# Side-chain changes in a minibinder against a VapC toxin

The target was a type II toxin-antitoxin system VapC family toxin from Cyanophyceae.

Target sequence: MIVILDSGILALLVTPISEELSEDEKLLMEVSQCTEWFYRLLSKDAYVIVSDICDYEVRREFVRIKSKSVQELDKLRKLIEFKEVSFAVLEKAAELWAEARYISQPNKIKENIDRDCILTAQWY

Starting minibinder sequence: SRRRRQRREVRRKLRQIDRELDRLYAQADRWLAENPGRSPAAIREAKRENLRFLHDRMRQLLDDLVAILDRP

Structure prediction before any mutation:
Amino acid sequence: MIVILDSGILALLVTPISEELSEDEKLLMEVSQCTEWFYRLLSKDAYVIVSDICDYEVRREFVRIKSKSVQELDKLRKLIEFKEVSFAVLEKAAELWAEARYISQPNKIKENIDRDCILTAQWY
Amino acid sequence: SRRRRQRREVRRKLRQIDRELDRLYAQADRWLAENPGRSPAAIREAKRENLRFLHDRMRQLLDDLVAILDRP
């Protein structure tokens, strides 16, 4: 079984429990359930992969706020596969990007279209 | 080989933790059954404490798995 993580899940897996988080029952439950789900997948021999774009998106926030959670992200890189973004992926992503802007409303700018094209090219 | 040994040890640890999680949930269920009539506030606080404990256990798991992977 192959499981692909996104940035949201990756962020939850490395979220520290602070006193403030402990008081946010909804967030505490979400973090804990996500972490349990992840380790149960690994115990069933799931092949877990995540794009380095997702690592970058989580890592840049940790760098911005000087969070020690970057260390937890580095630990995950030892446990599961972080797939690099190759030139071939970027070449395909550029084609997808150009096609999307030709087909959609060209005068309207969408956020995150670059990352979506890269992720689509990497997985599909 | 080193990599094959590491993979076997990681799999064993993961299976052990999977059973431990099942046991911890069963203990939580028994606690709720043995303590009917607890206030809603007491139940919420016990639930929060259990989630924190489980999260701490899962963070220790990551450290343990990395330690296995870092062995020569």

Every structure and binding effect described here was predicted by computation, not measured.

## Round 1: L21M

L21, on the binder's first helix, rested against target R40. Replacing it with methionine was predicted to stabilize the complex, and this variant became the parent, the design on which further changes were made. M21 kept R40 and also reached target E36, while binder R59 lost its packing against target V14. The longer, unbranched side chain probably spanned this surface more easily.

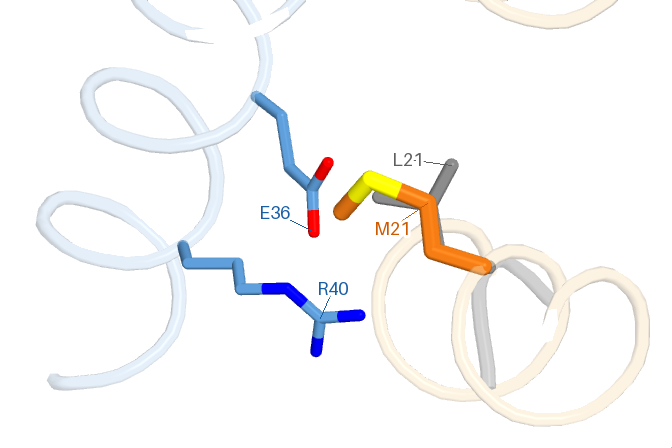
L21M with target E36 and R40; the old side chain is gray, the new one orange and target residues blue. Dashes in these pictures mark polar contacts in a single prediction; only those that persist from model to model count as bonds in the text.

## Round 2: M58Q

M58, on the binder's second helix, lay against target T35, E36 and Y39. Glutamine here was expected to reduce affinity sharply, so the parent was kept. Q58 retained only T35, although binder R48 gained packing against target S22. The two side chains are similar in length, suggesting that the amide suited this patch less well than methionine's thioether.

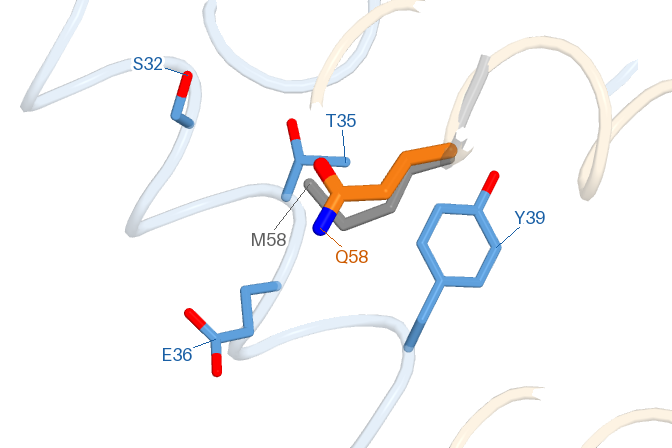
M58Q with target S32, T35, E36 and Y39.

## Round 3: R11K/H55P

Binder R11, on the first helix, grazed target D45, while H55, on the second, touched target I17 and hydrogen-bonded to the T15 backbone. Lysine and proline in their places were predicted to destabilize the complex and were discarded.

K11 formed a salt bridge with D45, and P55 contacted target I17, V31 and S32 but lost the hydrogen bond. Nearby contacts shifted, with binder D56 reaching I17 and binder L61 leaving target Y39. Proline may have strained the helix, but neither change was tested alone.

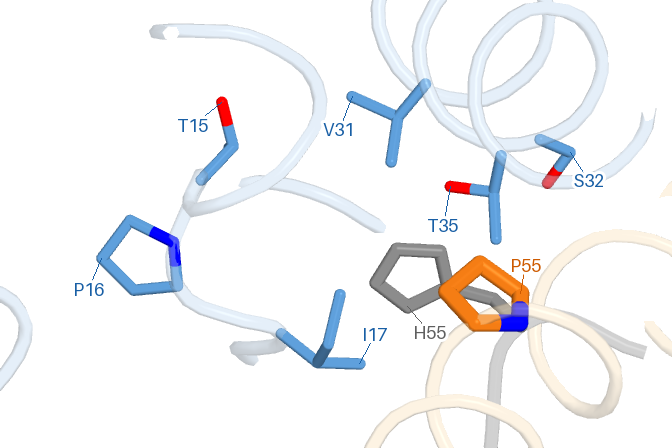
H55P with target T15, P16, I17, V31, S32 and T35.

## Round 4: R44H/K47I

On the binder's second helix, R44 formed a salt bridge with target E25, whereas K47 had no lasting partner. With histidine and isoleucine substituted, a large reduction in affinity was expected, and the parent stood. The variant could not be placed reliably on the target, so no new contacts could explain the result. Removing two positive charges near an acidic stretch may have contributed.

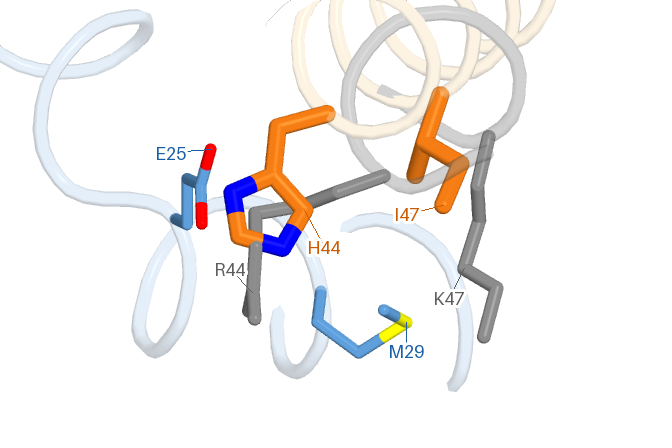
R44H/K47I with target E25 and M29.

## Round 5: D18W/L51Y

Binder D18, on the first helix, made a salt bridge to target R40 and a hydrogen bond to S43; L51, on the second, lay against target L28, M29 and S32. Introducing tryptophan and tyrosine left predicted stability about the same, and neither was adopted.

Y51 reproduced the leucine's contacts. W18 spread over target E36, Y39 and R40 and hydrogen-bonded to the Y39 backbone, but binder M21 lost E36 and R40. Despite gains elsewhere, the indole seemed mainly to take over surface that was already covered.

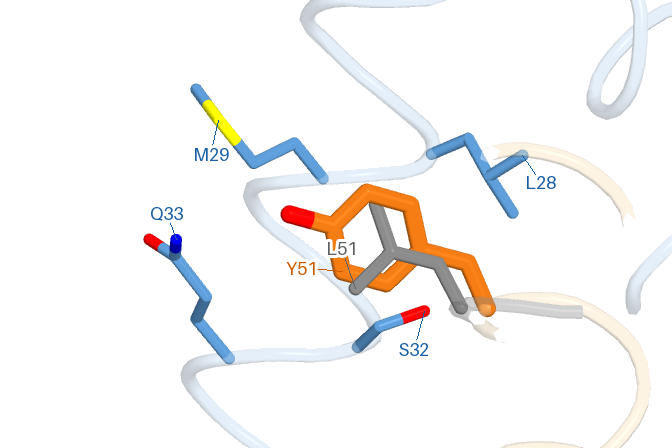
L51Y with target L28, M29, S32 and Q33.

## Round 6: L62Q

L62, on the binder's second helix, nestled against target K75 and L76. The change to glutamine was predicted to destabilize the complex severely and was rejected. Q62 contacted target Y39 and L79 instead, and Y39 exchanged binder L61 for I17 and M21. A polar amide was probably a poor match for L76 and the hydrocarbon stem of K75.

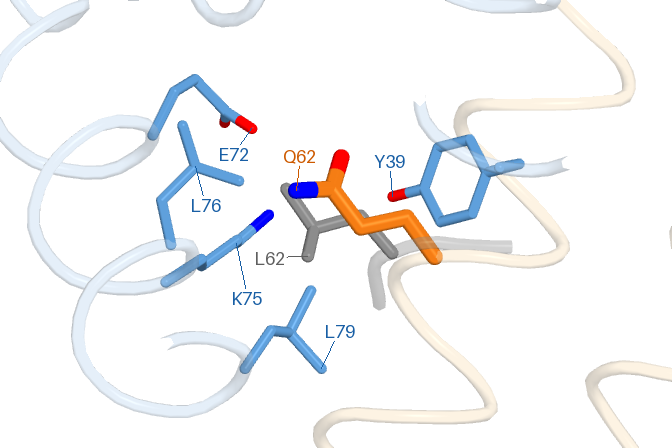
L62Q with target Y39, E72, K75, L76 and L79.

## Round 7: M58N

Asparagine replaced binder M58, the partner of target T35, E36 and Y39. Affinity was expected to fall steeply, and methionine stayed. N58 held T35 and Y39 but not E36, and binder H55 lost its hydrogen bond to the target T15 backbone. The short amide probably filled the site incompletely.

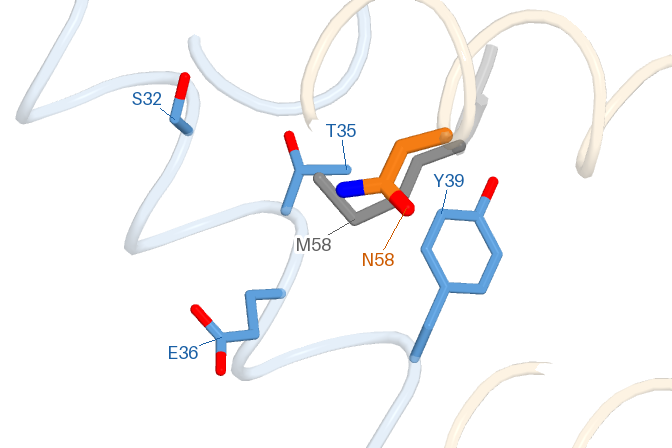
M58N with target S32, T35, E36 and Y39.

## Round 8: L54N

L54, on the binder's second helix, only brushed target E36. Asparagine at this position was predicted to destabilize the complex and was not retained. N54 made no persistent contact with the target. So small a difference in contacts explains little; asparagine's low helix propensity, or poorer packing within the binder, may have been responsible.

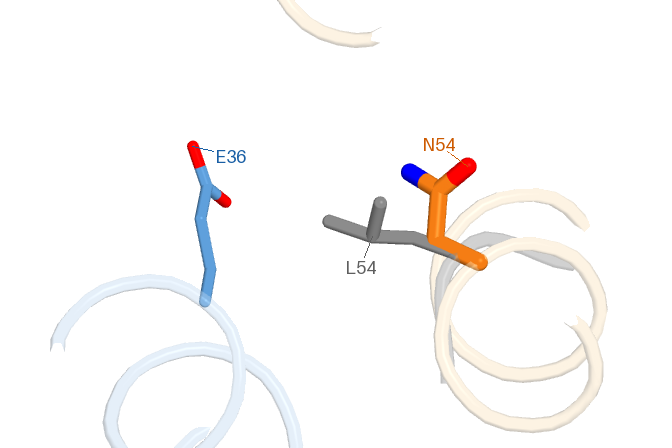
L54N with target E36.

## Round 9: L62I/D70S

Binder L62 sat against target K75 and L76, and D70, near the end of the same helix, formed a salt bridge with target K78. Isoleucine and serine together were expected to reduce affinity greatly, leaving the parent in place. No dependable arrangement of the complex emerged. A poorly fitting β-branched side chain, the removal of the charge, or both could have been the cause.

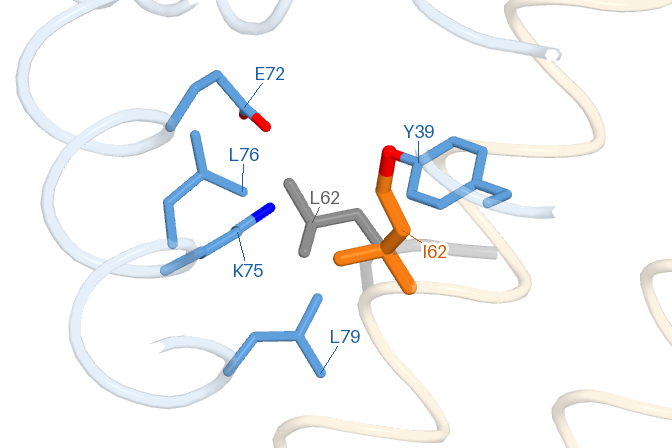
L62I with target Y39, E72, K75, L76 and L79.

## Round 10: R11L/Y25H

On the binder's first helix, R11 scarcely reached target D45, while Y25 leaned on target E36 and hydrogen-bonded to it. Leucine and histidine in their places were expected to enhance affinity, and both joined L21M in the new parent.

L11 settled against D45, and H25 preserved both interactions with E36. Leucine may have offered steadier packing while the smaller ring still satisfied the carboxylate, but the gain could not be assigned to either change.

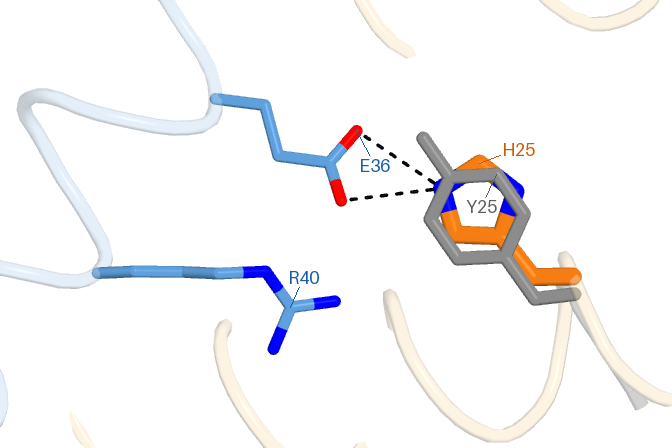
Y25H with target E36 and R40.

## Round 11: R44M

In this parent, binder R44 rested against target E25. Methionine made no appreciable difference to predicted stability and was not carried forward. M44 touched E25 as well, and binder R7 gained a salt bridge with target D45. A long neutral side chain apparently sufficed here, suggesting that the charge at position 44 was dispensable in this parent.

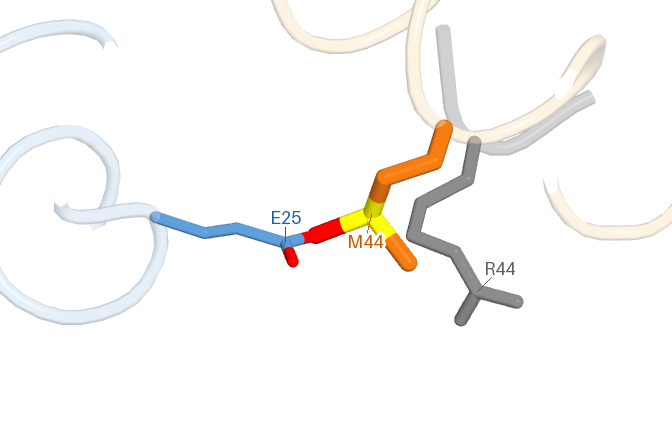
R44M with target E25.

## Round 12: M58Q

Binder M58 still contacted target T35, E36 and Y39 when glutamine was tried in the updated parent. Strong destabilization of the complex was again predicted, and the change was dropped. Q58 kept T35 and Y39 but lost E36, and binder R59 stopped packing against target E72. The repeated penalty pointed to a local mismatch that the altered first helix did not relieve.

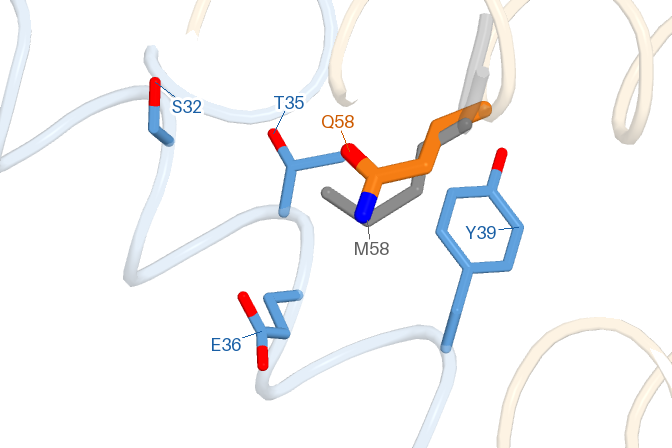
M58Q with target S32, T35, E36 and Y39.

## Round 13: D18S

Binder D18 formed a salt bridge with target R40 and touched S43. With serine there, expected affinity was essentially unchanged, and the parent was retained. S18 hydrogen-bonded to R40. This bond may have compensated for the lost charge pair, particularly as binder D22 also paired with R40.

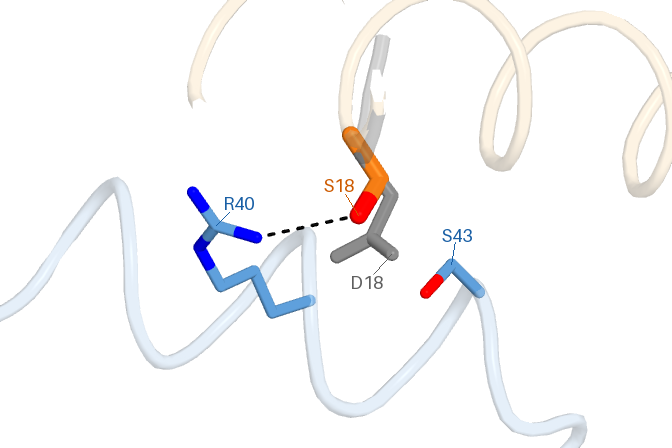
D18S with target R40 and S43.

## Round 14: M58E/R59L

Binder M58 covered target T35, E36 and Y39, while its neighbor R59 formed a salt bridge with target E72 and hydrogen-bonded to the V14 and T15 backbone. Glutamate and leucine at these positions were predicted to leave stability roughly unaltered and were not adopted.

E58 contacted T35 and Y39 and hydrogen-bonded to T35, whereas L59 only skimmed E72. Binder H55 gained a hydrogen bond to the target I17 backbone, binder R7 paired with target D45, and binder D63 no longer sat near the like charge of E72. These adjustments may have offset the losses, although the contacts did not fully explain why glutamate was tolerated in this pair when the amides alone were not.

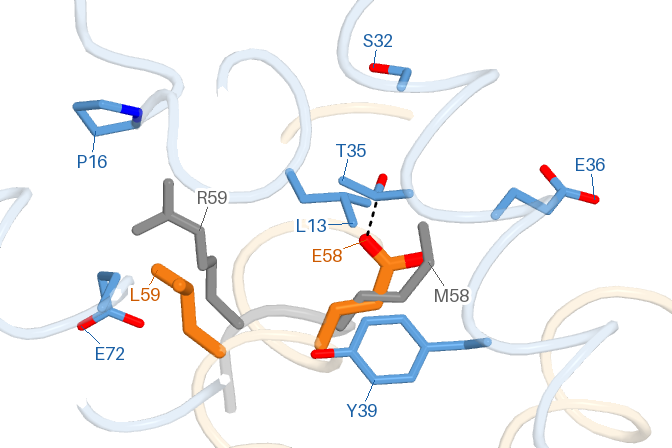
M58E/R59L with target L13, P16, S32, T35, E36, Y39 and E72.

## Round 15: D18T/R52A

Binder D18 engaged target R40 and S43, and R52, on the second helix, lay against target I17. Threonine and alanine were expected neither to enhance nor to reduce affinity noticeably, so the parent remained. T18 touched R40 and hydrogen-bonded to S43, A52 had no steady partner, and binder R7 again paired with target D45. The R52 contact thus appeared expendable, at least in this combination.

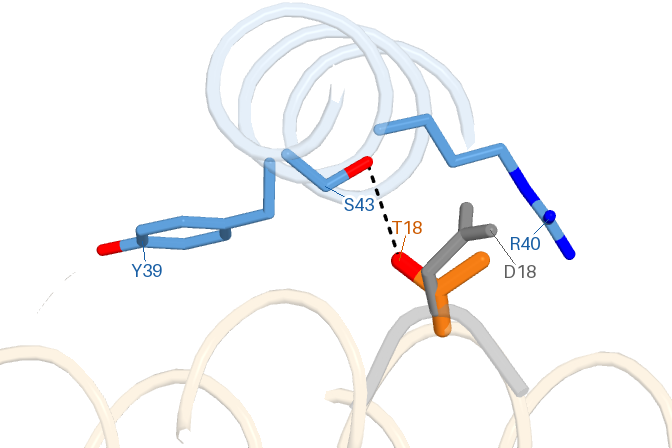
D18T with target Y39, R40 and S43.

## Round 16: D18Y/L62I

Tyrosine replaced binder D18, beside target R40 and S43, and isoleucine replaced binder L62, beside target K75 and L76. The pair was predicted to destabilize the complex greatly and was set aside. The binder's placement was too uncertain for contacts to be read. Because round 9 shared both L62I and this outcome, isoleucine was the likelier cause, though it was never tested alone.

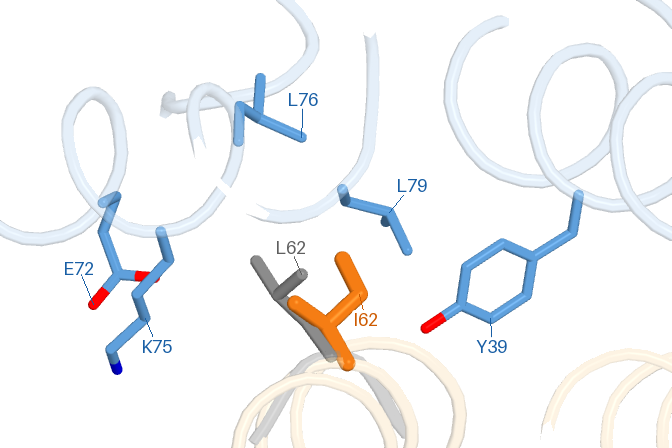
L62I with target Y39, E72, K75, L76 and L79.

## Round 17: R59Q/L65A

Binder R59 linked target E72 with the V14 and T15 backbone, and L65, further along the second helix, met target L79. A steep reduction in affinity was expected from glutamine and alanine, and neither was kept.

Q59 made only a hydrogen bond to E72 and A65 lost touch with the target, although binder R44 gained a salt bridge with target E25. Since R59 had been replaced without net cost in round 14, the lost leucine packing was a plausible cause, but both rounds involved paired changes.

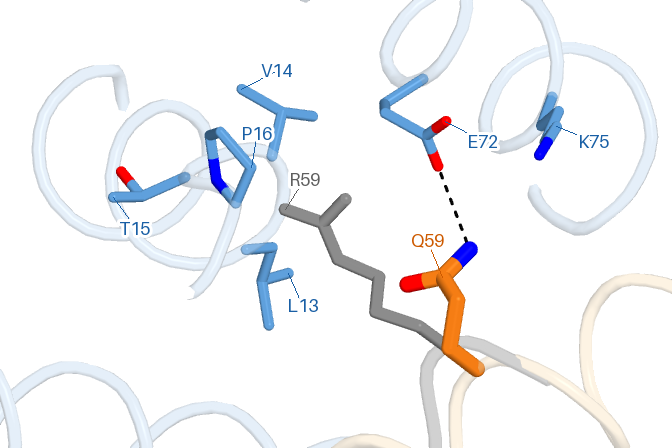
R59Q with target L13, V14, T15, P16, E72 and K75.

## Round 18: D18V

Valine took the place of binder D18, which paired with target R40 and touched S43. Predicted stability stayed about level, and the parent was unchanged. V18 rested against R40, and binder R7 formed a salt bridge with target D45. Nonpolar contact with the arginine, perhaps helped by that new bridge, seemed an adequate substitute for the original pairing.

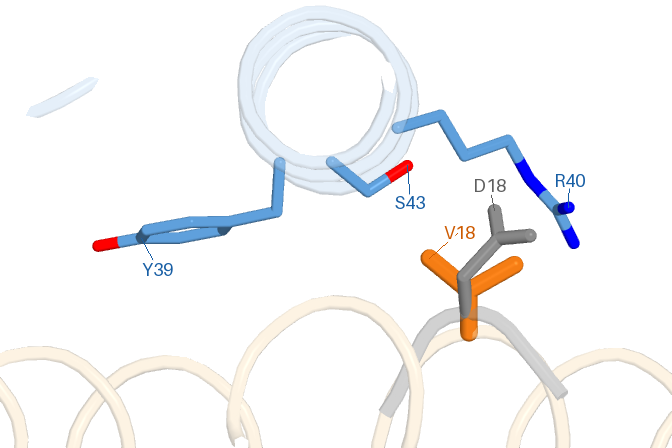
D18V with target Y39, R40 and S43.

## Round 19: L61A/D63N

On the binder's second helix, L61 touched target Y39, while D63 formed a salt bridge with target K75 but lay near the like charge of E72. Alanine and asparagine left expected affinity much as it was and were not taken up.

A61 lost Y39, N63 hydrogen-bonded to K75, binder R52 bonded to the backbone of target I17 and S18, and binder R7 paired with target D45. These gains and the relief of repulsion may have balanced the lost packing and salt bridge.

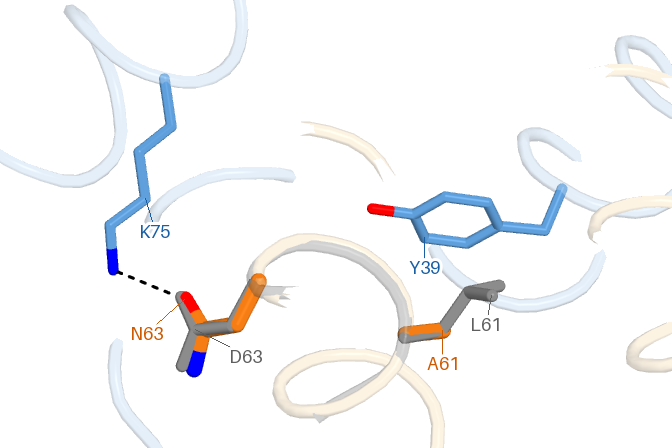
L61A/D63N with target Y39 and K75.

## The final design: R11L/L21M/Y25H

The parent established in round 10 was the best design overall, and its three changes were together expected to enhance affinity greatly over the starting sequence.

Final sequence: SRRRRQRREVLRKLRQIDREMDRLHAQADRWLAENPGRSPAAIREAKRENLRFLHDRMRQLLDDLVAILDRP

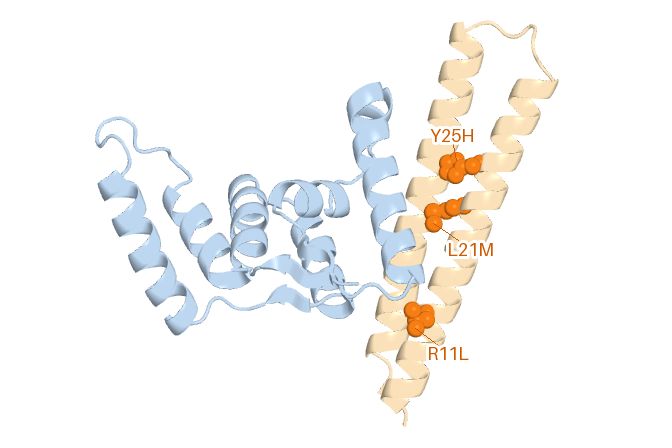
The final complex, with the target pale blue, the binder pale orange and the side chains changed by R11L/L21M/Y25H as orange spheres.

## What the predictions favored against this target

The binder's second helix carried most of the interface. The predictions favored leucine at position 62 against target K75 and L76, methionine at 58 against target T35, E36 and Y39 and, less certainly, leucine at 65 against target L79. On the first helix, they favored a flexible methionine at 21 spanning target E36 and R40, along with the combination of leucine at 11 beside target D45 and a hydrogen-bonding histidine at 25 beside E36.

Binder position 18 accepted small polar or nonpolar side chains facing target R40, and position 44 accepted methionine. Positions 51, 52, 59, 61 and 63 each tolerated a substitution within a pair, without predicted gain.

The predictions disfavored amides at binder positions 54, 58 and 62; glutamate at 58 was tolerated in its only test, alongside R59L. Paired changes also argued against isoleucine at 62, proline at 55, R44H/K47I and R59Q/L65A. Overall, the predicted gains came from refining the first helix while preserving the nonpolar face of the second.